Designing a Minibinder for an L,D-Transpeptidase Domain

The target is an L,D-TPase catalytic domain-containing protein from unclassified Armatimonadota.

Target sequence: MADETRDAIYVDLSNRSRQRLYRQKDGELVQVAICSGSSTNSMRASTRCGGRIHDHPGWFQIIQKDAGHVSTLNPEWRMHYGMRFHKAHFIHATSRSMYRRLGRPASHGCIRLHRTDAQKLYAKSRVGDWVKVY

Starting binder sequence: MIDEKEARDDIEEFFVTVEFEVETEDAKRFLRRIVAIYRMAKADSDPERRDEYLREVFRLIGEFYREFIDQ

Modelled complex:
């Protein structure tokens, strides 16, 4: 997390063998979490386009929170601790079966976290909070 | 061979997240096609056919993102 000084959620996907999320609050690092971004480069394309909304590539704001979203397509399909920051791109808890892939690219466009990390981040985040994706 | 539990959880996460961006009829139709193939994968008793269907679902998920999300 180079030279970034503002309070935000920083999602560092740049090292594909060690993807990490950091939260900074009041100038201090208050959370570090293993994460996974897109395996198909989809997130990287989105961060180039979407980030320009605020004149800063790769910067987003949380626009929606949903602790336990149930799909309208099938009630068995659920997302836990979801925070949407751009289009269909969420930071959210992933399923236990996916934990062994955390830290490497694995998603289709979302930022996946272990459930306990996602819960902690969700509890402390608000709509409007900044998200930077590398 | 694809790990089927991993694949199903992965694909179902895709379905639940992208429904927030499925607004055009073209995107809805494409998503319905992916769901249909996924249902075939869940219903087939042959592990090799299940694997083939799941690989096709992953390919189509990539196309969906390129065409409808990453614009």
């Amino acid at each position: 997390m180079a030279d970034e000084t503002r309070d935000a959620i920083y999602v560092d996907l740049s090292n594909r063998s060690r993807q990490r999320l950091y939260r900074q609050k009041d100038g201090e690092l208050v959370q570090v979490a293993i994460c996974s971004g897109s395996s198909t480069n989809s997130m990287r394309a989105s961060t180039r386009c979407g980030g320009r909304i605020h004149d800063h590539p790769g910067w987003f704001q949380i626009i929606q929170k949903d602790a336990g979203h149930v799909s309208t397509l099938n009630p068995e399909w659920r997302m836990h601790y979801g925070m949407r920051f751009h289009k269909a791109h969420f930071i959210h808890a992933t399923s236990r079966s996916m934990y062994r892939r955390l830290g490497r690219p694995a998603s289709h466009g979302c930022i996946r976290l272990h459930r306990t990390d996602a819960q902690k981040l969700y509890a402390k985040s608000r709509v409007g909070d900044w998200v930077k994706v590398y | 061979m694809i790990d089927e539990k991993e694949a199903r959880d992965d694909i179902e996460e895709f379905f639940v997240t992208v429904e927030f961006e499925v607004e055009t009829e073209d995107a809805k139709r494409f998503l319905r096609r992916i769901v249909a193939i996924y249902r075939m994968a869940k219903a087939d008793s042959d592990p090799e056919r299940r694997d083939e269907y799941l690989r096709e679902v992953f390919r189509l998920i990539g196309e969906f993102y390129r065409e409808f999300i990453d614009q």

Every structure and binding effect here is a computed estimate, not a measurement.

1. Problem: Would swapping the starting binder for its K5Q+E19L variant improve predicted binding? Solution: No, it is a setback. E19, on the binder's first helix, hydrogen-bonds to target H69, S71 and T72. Leucine cannot make these bonds and leans on target L73 instead. Binder position 5 only grazes target S97 either way, so E19L is the likelier cause.

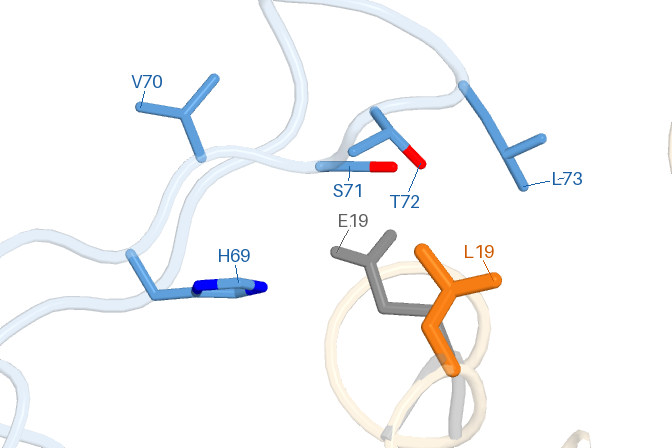
E19L beside target H69, S71, T72 and L73, with the old side chain gray, the new one orange and target residues blue. These views use one predicted model apiece and draw its polar contacts as dashes; the text follows the consensus of the predictions, so the two can differ.

2. Problem: Does F15E+I69Q leave the target bound more firmly than the working design does? Solution: No, less firmly, the model predicts. Binder F15 rests against target W77, whereas glutamate hydrogen-bonds to target S71 and T72. On the third helix, I69Q loses a backbone hydrogen bond to target K87, and the binder shifts position. The new polar contacts apparently do not repay these losses.

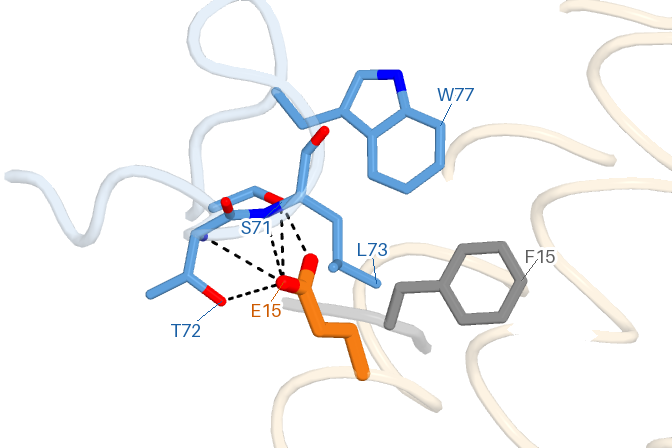
F15E with target S71, T72, L73 and W77.

3. Problem: What happens to binding when the binder carries D70N? Solution: Predicted binding stays level. This residue in the binder's tail only skims target S46, K87 and H89, and asparagine just as lightly skims S42 and S46. The charge seems to matter little in this design.

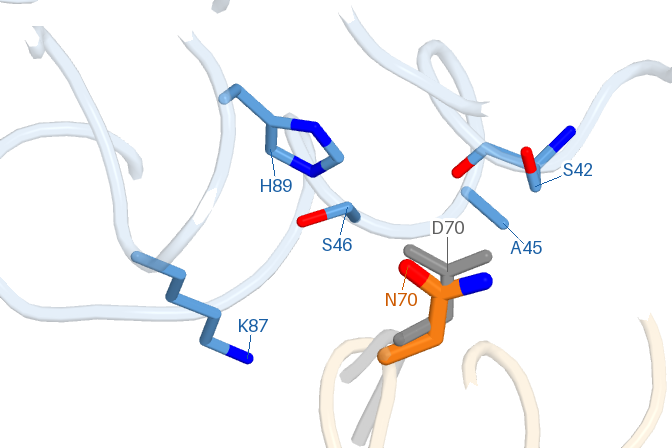
D70N near target S42, S46, K87 and H89.

4. Problem: Does D10A+E21A+K42E reduce the binder's affinity? Solution: No, computed affinity seems steady. On the first helix, D10 gives up a hydrogen bond to target H108 and a salt bridge to R112, while E21 gives up its bridge to target R84. Position 42, on the second helix, makes no lasting contact. These bridges may be worth little, perhaps because pairing charges means stripping water from them.

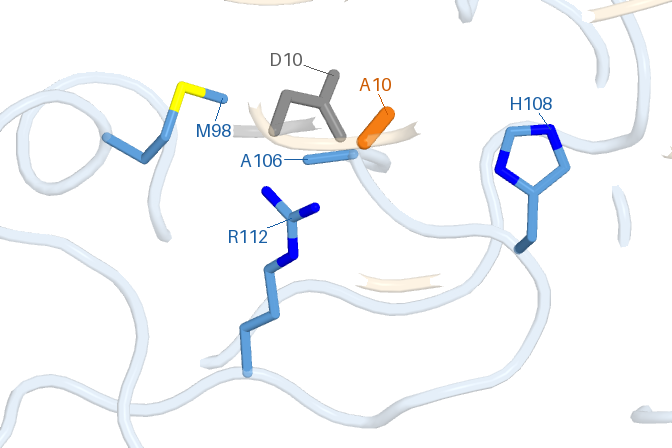
D10A with target M98, H108 and R112.

5. Problem: How would you describe the impact of E19R+Y65F on binding? Solution: Negative, by prediction. Arginine abandons the hydrogen bonds of binder E19 and hardly reaches target T72. On the third helix, F65 retains tyrosine's contacts with target H89 and H108 but loses G109. This variant alone cannot apportion the blame.

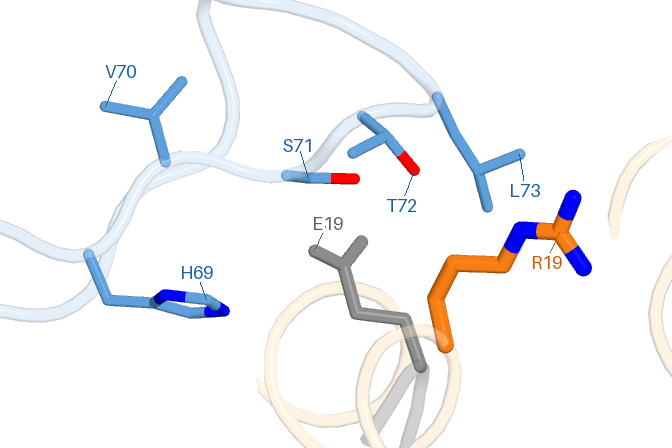
E19R with target H69, S71 and T72.

6. Problem: Would trading the working design for E19R alone improve predicted binding? Solution: No, this is a setback, so the mutation is costly even without Y65F. Arginine hydrogen-bonds to target T72 but misses H69 and S71. This patch seems to want glutamate's hydrogen-bond acceptors, which a longer, positively charged donor cannot replace.

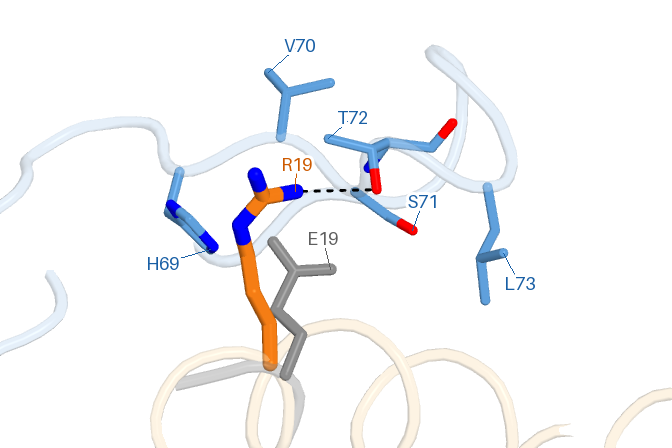
E19R as a single mutation, beside target H69, S71 and T72.

7. Problem: Is the target held more firmly with D3N+D9S+E12M? Solution: Yes, more firmly in the prediction, and this becomes the working design. Binder position 3 stays at the fringe, near target R100. On the first helix, S9 hydrogen-bonds to target S95 rather than S97 and touches M98. M12 loses glutamate's hydrogen bond to target W77 but still lies against it, and a flexible nonpolar chain plausibly suits that ring. No mutation can claim the gain alone.

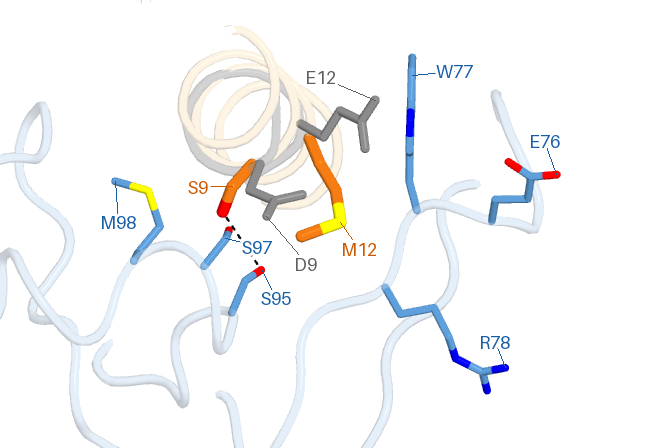
D9S+E12M with target W77, S95, S97 and M98.

8. Problem: What becomes of binding with D10S+I69L? Solution: Predicted binding deteriorates. Binder S10 loses the salt bridge to target R112. L69 keeps the backbone hydrogen bond to target K87 but loses isoleucine's close fit against K87 and A88. Since removing the bridge was tolerated in variant 4, the lost fit may matter, though the mutations are not separated.

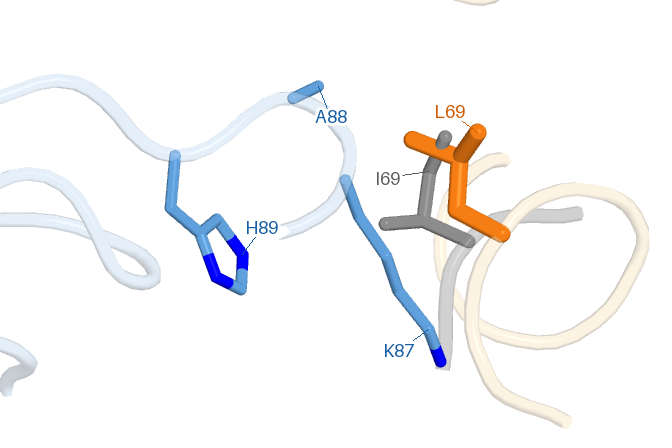
I69L with target K87, A88 and H89.

9. Problem: Does V18N+E19I reduce affinity? Solution: Yes, predicted affinity falls sharply. The model cannot place this binder reliably, so there are no new contacts to read. Binder V18 only brushes target A88, but isoleucine removes the E19 hydrogen bonds to target H69, S71 and T72. Both replacements are also mediocre helix formers, which may add to the damage.

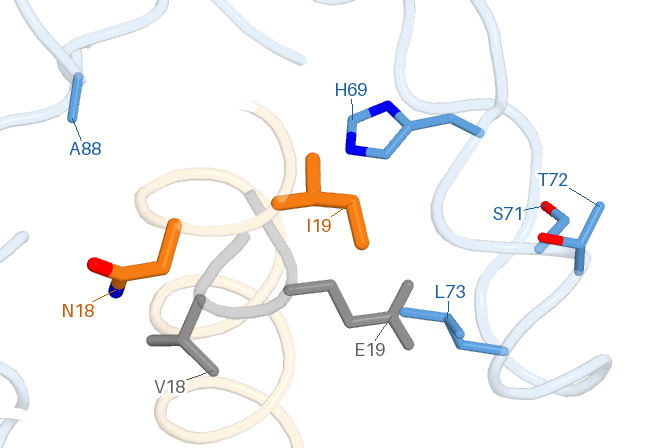
V18N+E19I with target H69, S71, T72 and A88.

10. Problem: What impact does K5E have on binding? Solution: Negligible, according to the model. Lysine and glutamate both rest against target S97 from the start of the binder's first helix. Tolerating a charge reversal suggests that this edge position needs no particular charge.

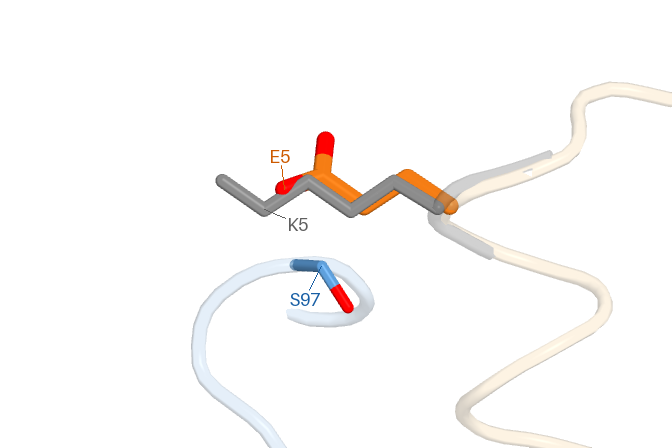
K5E beside target S97.

11. Problem: Would the K5T+F15W+T17W variant serve better than the working design? Solution: No, it is a major predicted setback, with no trustworthy bound arrangement. In the working design, binder K5 touches target S97, F15 meets L73 and W77, and T17 nestles against F90 and C110. Tryptophan in that small threonine's place plausibly crowds the interface, although the other mutations may contribute.

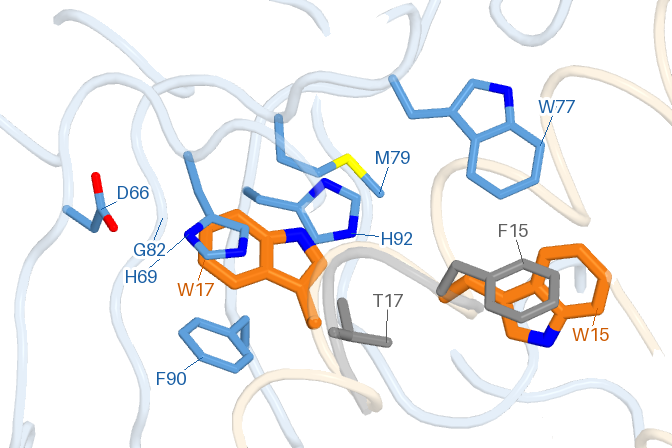
F15W+T17W among target W77, M79, F90 and H92.

12. Problem: Does E6Q+F15M tighten the hold on the target? Solution: No, the modelled hold loosens. Binder E6, on the first helix, forms salt bridges with target R100 and R101, while neutral glutamine manages only a hydrogen bond to R101. M15 still touches target L73 and W77, but without an aromatic ring. Lost charge pairing, a poorer fit or both could be responsible.

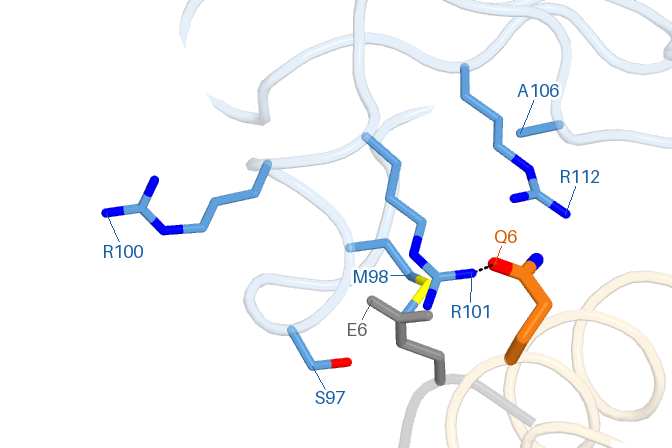
E6Q with target M98, R100 and R101.

13. Problem: What happens to binding with T17S? Solution: Predicted binding deteriorates greatly. Binder S17 still touches target F90 but no longer C110. The side chains differ by just a methyl group, which probably fills a small hollow. The contact changes alone hardly explain so large a drop.

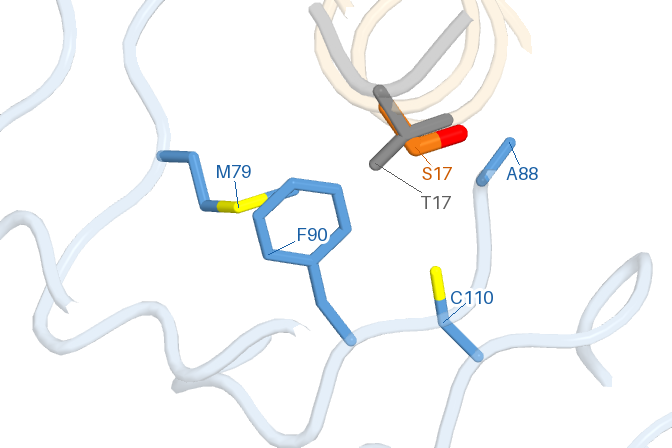
T17S with target M79, A88, F90 and C110.

14. Problem: Does D10L+E21V lower affinity? Solution: No, computed affinity rises, and this becomes the working design. Binder L10 trades the salt bridge with target R112 for a fit against S107 and H108. V21 lies against target R84 instead of pairing with its charge. Binder S9 now hydrogen-bonds to target R112, and F20 gains D66 and M79, though T17 loses C110. Since alanines at 10 and 21 brought no gain in variant 4, larger nonpolar side chains may be what helps.

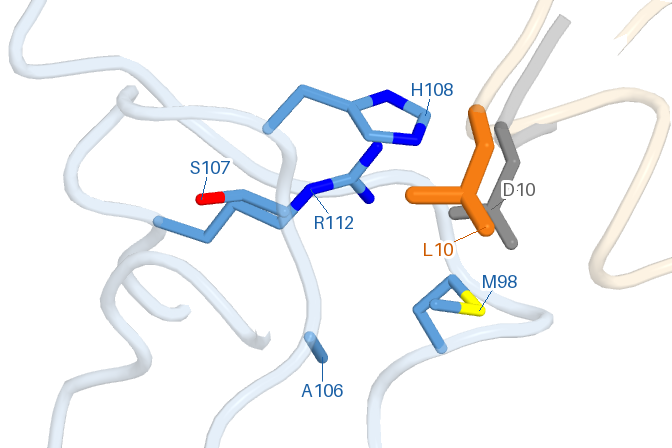
D10L with target S107, H108 and R112.

15. Problem: How would you rate the impact of L10G+F20W? Solution: Strongly negative, as predicted by the model. Glycine removes the binder's leucine contacts with target S107 and H108 and may loosen the first helix. W20 keeps phenylalanine's contacts with target Q64, D66, H69 and F90 but loses M79. The bigger ring may fit poorly, though glycine could account for the drop by itself.

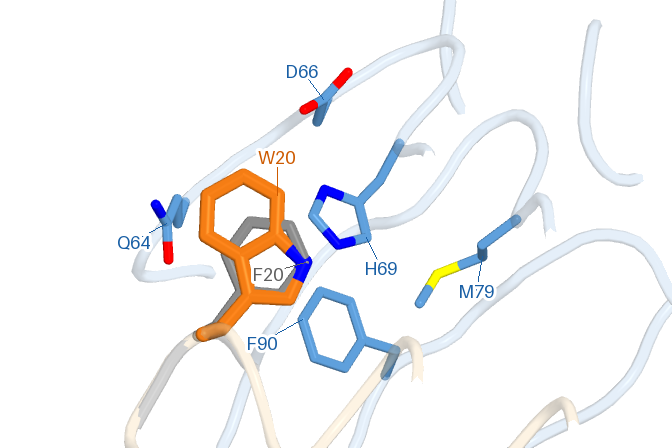
F20W among target Q64, D66, H69, M79 and F90.

16. Problem: Would replacing the working design with S9T+E13T+F58L improve predicted binding? Solution: No, it is a severe setback. Binder E13, midway along the first helix, hydrogen-bonds to target H92, touches C110 and forms a salt bridge with R112. Shorter, neutral threonine offers only a hydrogen bond to R112. T9 switches its hydrogen bond from target R112 to S97, and L58, on the third helix, largely loses target H108. E13T is a strong suspect, but is not isolated.

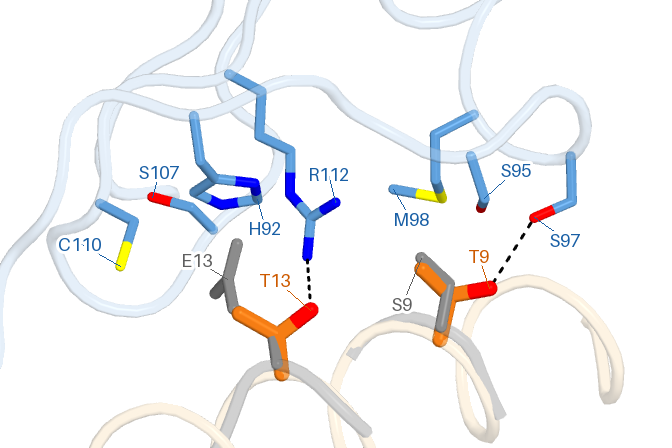
S9T+E13T with target H92, S97, C110 and R112.

17. Problem: Is the target bound more firmly with G62S? Solution: Yes, more firmly by prediction, and this becomes the working design. Neither residue at this site on the binder's third helix has a lasting contact with the target, so the interface offers no explanation. Replacing a flexible glycine may steady the helix.

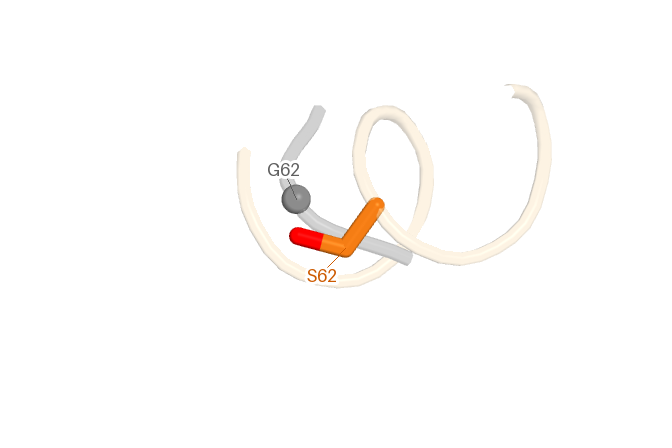
G62S, with no target residue near enough to draw.

18. Problem: What happens to binding with F15Y+L31Q+D70R? Solution: Predicted binding deteriorates badly. Binder Y15 keeps the contacts with target L73 and W77 but brings a hydroxyl to a nonpolar patch. Q31, like leucine, only grazes target L73, yet may unsettle the binder's second helix. Binder D70 now has a salt bridge to target K87, which arginine replaces with a like charge. Any of these could contribute.

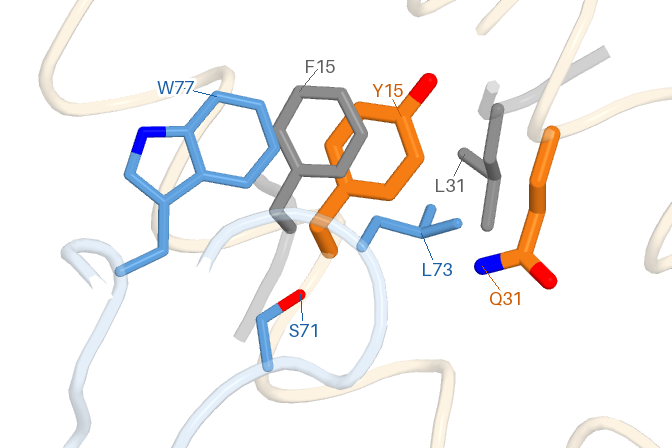
F15Y+L31Q with target S71, L73 and W77.

The best design overall is variant 17, which carries D3N+D9S+D10L+E12M+E21V+G62S. It is predicted to bind far better than the starting binder, with a confidently modelled interface.

Final binder sequence: MINEKEARSLIMEFFVTVEFVVETEDAKRFLRRIVAIYRMAKADSDPERRDEYLREVFRLISEFYREFIDQ

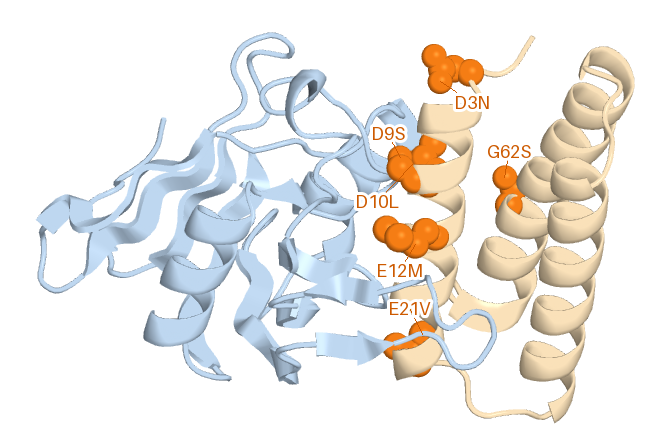
The final complex, with the target pale blue, the binder pale orange and side chains that differ from the start as orange spheres.

What does this target want? The predictions favor a binder whose first helix carries most of the interface and keeps its polar anchors. These are glutamate at 19 for target H69, S71 and T72, glutamate at 13 for target H92 and R112, and probably glutamate at 6 for target R101. Threonine at 17, against target F90, appears to need its methyl group.

Around these anchors, the predictions favor well-fitted nonpolar side chains: binder M12 and F15 at target W77, L10 at S107 and H108, F20 between H69, M79 and F90, and V21 along R84. A small serine suits position 9, and binder F58 adds support at target H108. Most of these preferences rest on combined mutations. Away from the interface, serine is favored over glycine at 62, while position 5 accepts either charge.

The clearest things to avoid are arginine at 19 and serine at 17. With less certainty, the predictions also disfavor nonpolar residues at 19, tryptophan at 17 or 20, glycine at 10, a shortened side chain at 13 and replacing F15.